The target was a type II toxin-antitoxin system mRNA interferase toxin of the RelE/StbE family, from Bacteroidota.

Target sequence: MHMYSIEFTRNALKSLKKIDLVYQRLIIEKIEALQINPHESGNVKALKGVSGYYRLRVADYRVIYELNNNMLVILIIDINHRKDVYR

Starting nanobody, numbered sequentially along the chain: QVQLQESGGGLVQPGGSLRLSCAASGFIFSMFAMGWVRQAPGEGREWVSAIRARTGETYYADSVKGRFTIARDNVKNTLYLLMDSLKSDDTAVYYCARALTFNPDSLDDYYYWGQGTQVTVSS

Every structure and binding outcome described here was predicted by computation rather than measured.

## Trial 1: position 103

The edit p.Asn103Asp, in the binder's CDR3, reduced predicted binding relative to the starting design, the first parent. Asn103 had made a backbone hydrogen bond with target Arg10. An acid might seem a natural partner for arginine, but the variant could not be placed reliably on the target, leaving the loss unexplained.

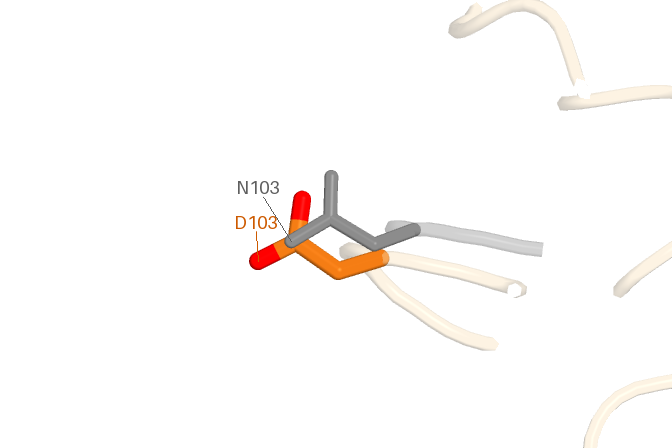
The p.Asn103Asp site, with the old side chain gray and the new one orange; target residues, blue in close-ups, are too distant to appear. Dashes in these pictures mark polar contacts in a single prediction; the text goes by what most predictions agree on, which may be fewer bonds.

## Trial 2: positions 54 and 100

With p.Arg54Asn/p.Leu100Ser, the design ranked worse. In the parent, Arg54 of CDR2 lay against target Ser5, while Leu100 of CDR3 formed a main-chain hydrogen bond with target Phe8 and nestled against Phe8 and Leu13. Serine would probably cover that hydrophobic patch poorly, but no dependable complex emerged and neither edit could be blamed alone.

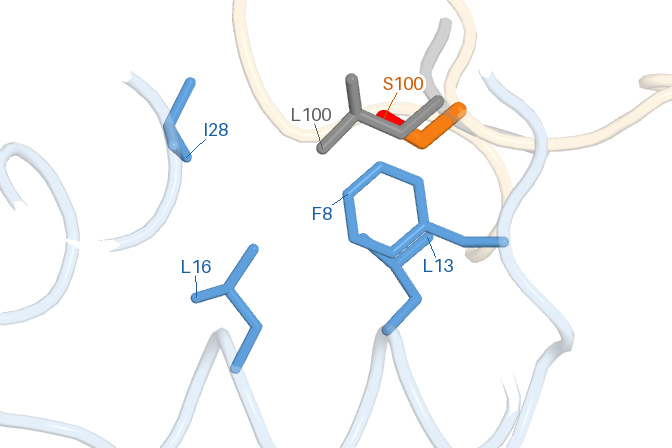
The p.Leu100Ser edit beside target Phe8, Leu13, Leu16 and Ile28.

## Trial 3: position 102

The p.Phe102Ile variant was predicted to bind more weakly. Phe102, in CDR3, had rested against target Glu7. Isoleucine offers neither a broad aromatic face nor a polar group for that glutamate, a tentative explanation since the variant's placement was uncertain.

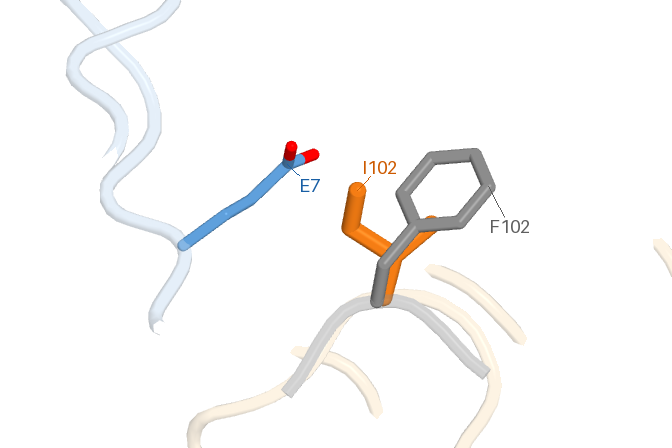
The p.Phe102Ile edit beside target Glu7.

## Trial 4: position 102

Computed binding went up with p.Phe102Arg. Arginine kept the packing against target Glu7 and added a salt bridge to it, as its long aliphatic stem and charged tip allow. That pairing apparently outweighed the loss of the backbone hydrogen bond between binder Asn103 and target Arg10. This design became the parent.

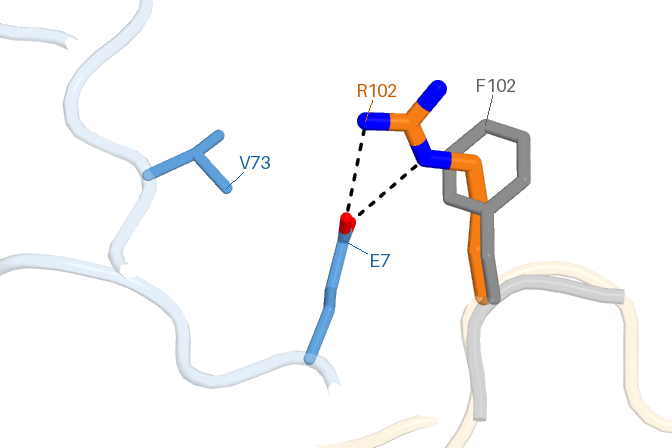
The p.Phe102Arg edit with target Glu7 and Val73.

## Trial 5: positions 28 and 101

The pair p.Ile28Phe/p.Thr101Tyr ranked far worse than the parent. Ile28, in CDR1, had leaned on target Met3, and Thr101, in CDR3, had only grazed target Phe8, Arg10 and Leu13. Either aromatic ring may have been too bulky for its site, but there was no trustworthy model of the complex to check.

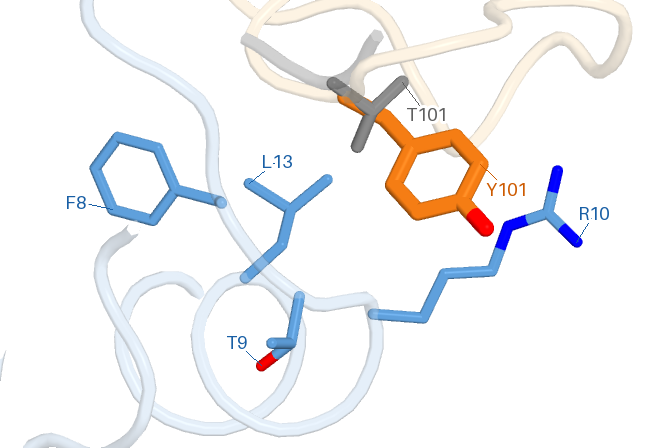
The p.Thr101Tyr edit among target Phe8, Thr9, Arg10 and Leu13.

## Trial 6: position 102

Predicted binding was reduced by p.Arg102Ser. Serine still touched target Glu7 but could not form the salt bridge, and binder Phe32 also lost contact with target Gln35. Simply touching the glutamate seemed to be worth less than pairing with its charge.

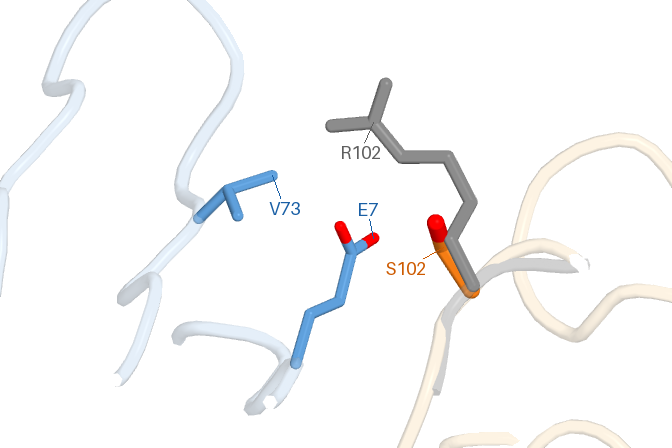
The p.Arg102Ser edit with target Glu7 and Val73.

## Trial 7: positions 54 and 102

The design carrying p.Arg54Gly/p.Arg102Phe was expected to be a much weaker binder. Restoring Phe102 gave up the charge that paired with target Glu7, while glycine removed the side chain beside target Ser5. The reversion alone would merely have recreated the starting design, so the large drop suggested an additional cost from Gly54, although the binding mode was unresolved.

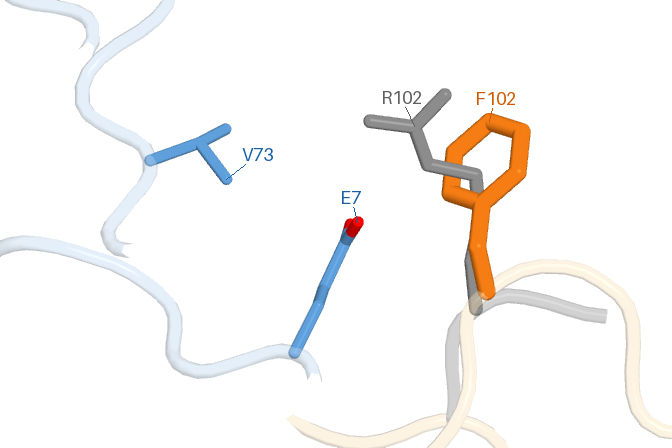
The p.Arg102Phe edit with target Glu7 and Val73.

## Trial 8: positions 100 and 111

Computed binding went down sharply with p.Leu100Asp/p.Tyr111Phe. In the parent, Leu100 covered target Phe8 and Leu13, and Tyr111, late in CDR3, lay against target Leu16, Lys17, Gln24 and Ile28, hydrogen bonding to Gln24. The edits put a charge at a hydrophobic site and removed a hydroxyl. Both were plausible costs, but the variant had no reliable docked arrangement, and this trial could not separate them.

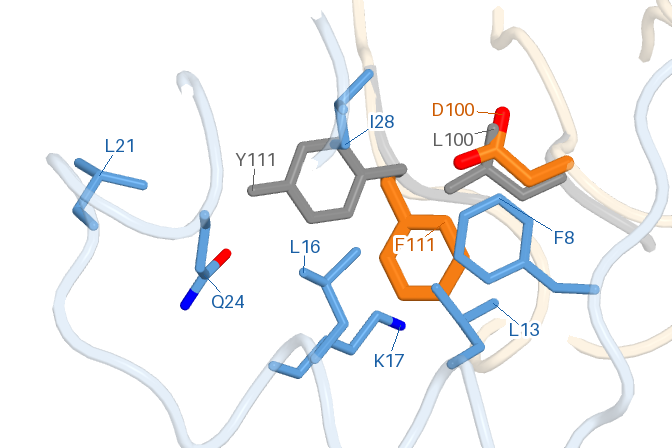
The p.Leu100Asp/p.Tyr111Phe variant laid onto the parent's pose, with target Phe8, Leu13, Leu16, Lys17, Leu21, Gln24 and Ile28.

## Trial 9: positions 102 and 106

The p.Arg102His/p.Ser106Asp variant ranked worse. Histidine stayed against target Glu7 but made a hydrogen bond in place of the salt bridge. Asp106, in CDR3, only brushed target Arg10, as serine had. Elsewhere, binder Asn103 regained its backbone hydrogen bond with Arg10, and binder Phe32 lost contact with target Gln35. The missing salt bridge was a likely cost, given trial 6, though a contribution from Asp106 could not be excluded.

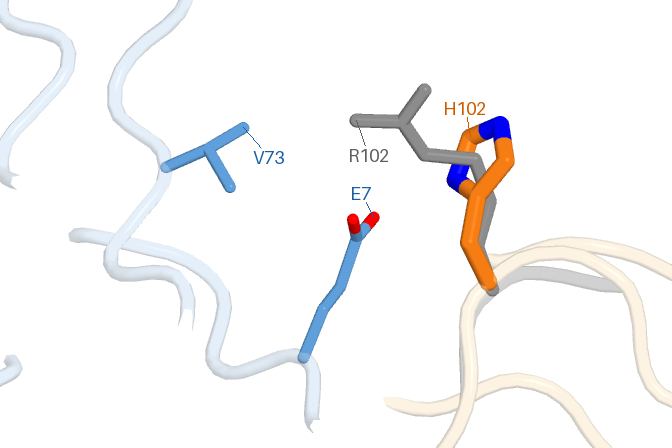
The p.Arg102His edit with target Glu7 and Val73.

## Trial 10: position 31

Predicted binding was essentially unchanged by p.Met31Leu. At this CDR1 position, leucine sat against target Met3 just as methionine had, consistent with an even exchange of similarly sized hydrophobic side chains. The parent was kept.

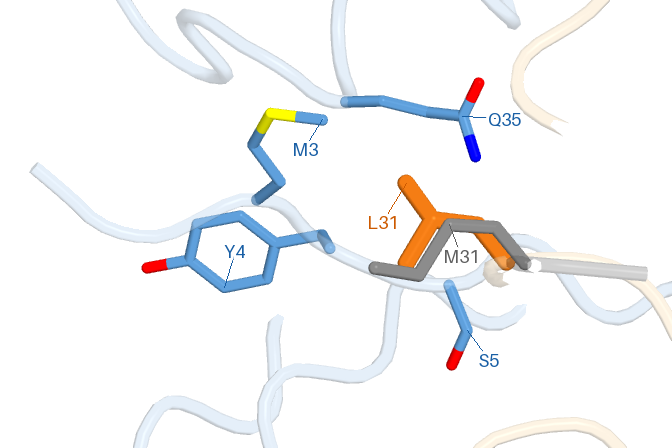
The p.Met31Leu edit near target Met3, Tyr4, Ser5 and Gln35.

## Trial 11: position 101

With p.Thr101Met, the nanobody was predicted to bind far more weakly. Thr101 had made only glancing contact with target Phe8, Arg10 and Leu13, so lost contacts hardly explained the drop, and the variant gave no convincing complex. A small, beta-branched residue may have been needed to fit the space or shape the loop, which would also agree with the tyrosine variant in trial 5.

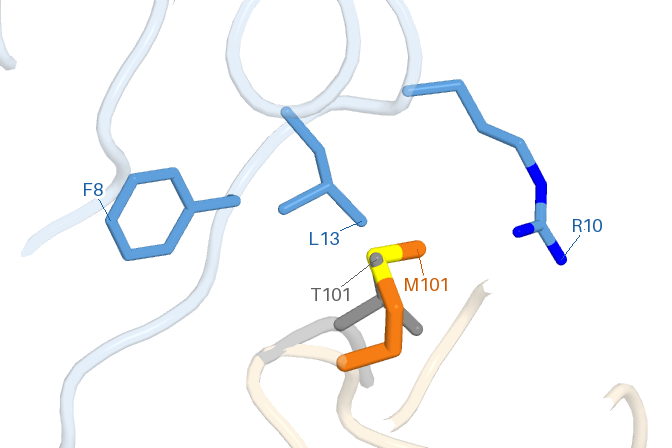
The p.Thr101Met edit among target Phe8, Arg10 and Leu13.

## Trial 12: position 111

On its own, p.Tyr111Phe reduced predicted binding. Phenylalanine retained the ring that had lain against target Leu16, Lys17, Gln24 and Ile28, but lacked the hydroxyl to hydrogen bond with Gln24. That bond therefore probably mattered, although the variant's position on the target was uncertain. The drop was smaller than in trial 8, implying that Asp100 had added its own penalty there.

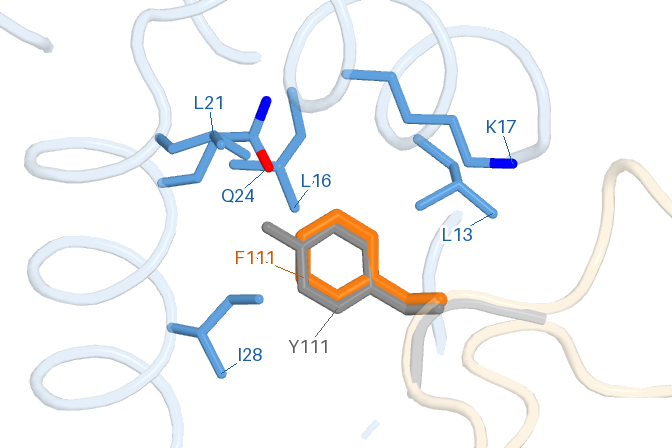
The p.Tyr111Phe edit with target Leu13, Leu16, Lys17, Leu21, Gln24 and Ile28.

## Trial 13: position 32

The p.Phe32Thr variant was expected to be a stronger binder. Phe32, in CDR1, had pressed against target Ile6, Glu32 and Gln35, whereas threonine made no persistent contact with the target. The contacts thus did not explain the gain; perhaps a large nonpolar ring had sat awkwardly on this partly polar surface. The design, with Thr32 and Arg102, became the parent.

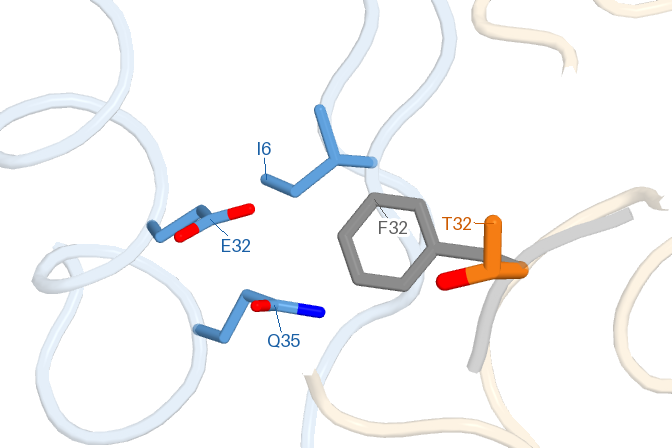
The p.Phe32Thr edit near target Ile6, Glu32 and Gln35.

## Trial 14: positions 31 and 106

Predicted binding improved with p.Met31Leu/p.Ser106Gln. In this parent, Met31 touched target Met3, Tyr4 and Ser5, and leucine kept Met3 and Ser5. The longer Gln106 settled against target Arg10, which serine had scarcely reached. Binder Arg54 also gained a hydrogen bond to the backbone of target Met3 and lost one to that of Met71.

Since Leu31 had been neutral in trial 10, glutamine was the likelier source of the gain, but that comparison involved a different parent. Both edits were carried forward.

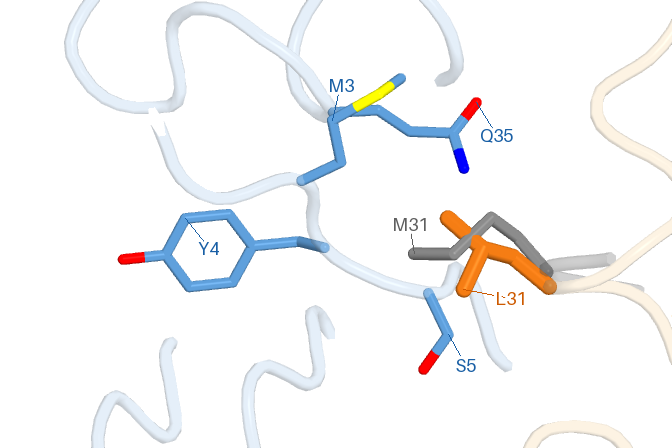
The p.Met31Leu edit with target Met3, Tyr4, Ser5 and Gln35.

## Trial 15: positions 102 and 111

The combination p.Arg102Phe/p.Tyr111Leu ranked far worse. Phe102 stayed against target Glu7 without a salt bridge. Leu111 reached only target Lys17, giving up tyrosine's packing with Gln24 and Ile28 and its hydrogen bond to Gln24. Earlier single edits suggested that both positions contributed, though their shares were unknown.

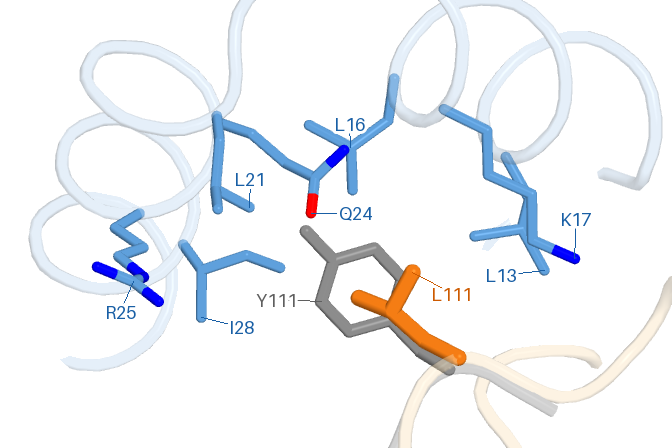
The p.Tyr111Leu edit with target Leu13, Leu16, Lys17, Leu21, Gln24, Arg25 and Ile28.

## Trial 16: position 108

Computed binding stayed about level with p.Asp108Ala. Both residues at this CDR3 position made a backbone hydrogen bond with target Lys17, so the carboxylate appeared dispensable despite the nearby positive charge. The parent was retained.

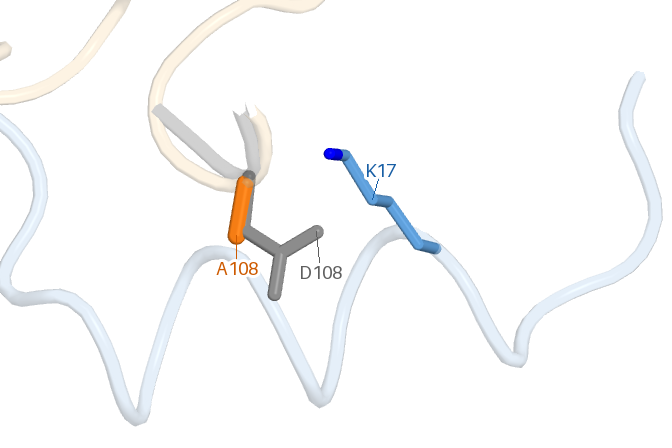
The p.Asp108Ala edit beside target Lys17.

## The final design

The best design came from trial 14 and carried p.Met31Leu/p.Phe32Thr/p.Phe102Arg/p.Ser106Gln. It ranked far better than the start, and its interface was predicted with confidence.

Final sequence: QVQLQESGGGLVQPGGSLRLSCAASGFIFSLTAMGWVRQAPGEGREWVSAIRARTGETYYADSVKGRFTIARDNVKNTLYLLMDSLKSDDTAVYYCARALTRNPDQLDDYYYWGQGTQVTVSS

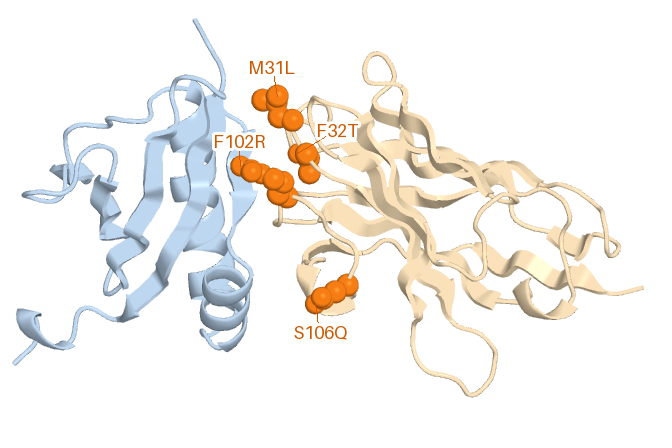
The whole final complex, with the target pale blue, the binder pale orange and the side chains that differ from the start as orange spheres.

## What the predictions favored

The predictions favored an interface carried mainly by CDR3. Arginine was the best residue tried at binder position 102, apparently because it paired with target Glu7. Tyrosine suited position 111, with a ring for the target's helical surface and a hydroxyl for Gln24. Hydrophobic Leu100 covered target Phe8 and Leu13, with a compact threonine beside it at 101. Salt bridges from binder Arg98 to target Glu32, and from binder Asp105 and Asp109 to target Arg10, were present at both start and finish but were never tested.

Around that core, the favored design had glutamine at 106 reaching target Arg10, Arg54 hydrogen bonding to the backbone of target Met3 and Leu72, and aliphatic residues at 28 and 31 against Met3. Threonine was preferred to phenylalanine at binder position 32, and position 108 tolerated alanine.

The predictions argued against removing the charge at 102 or the hydroxyl at 111, enlarging residue 101, and placing an acid at 100 or 103. Serine at 100, a shorter residue at 54 and phenylalanine at 28 were also suspect, though each appeared only alongside another edit.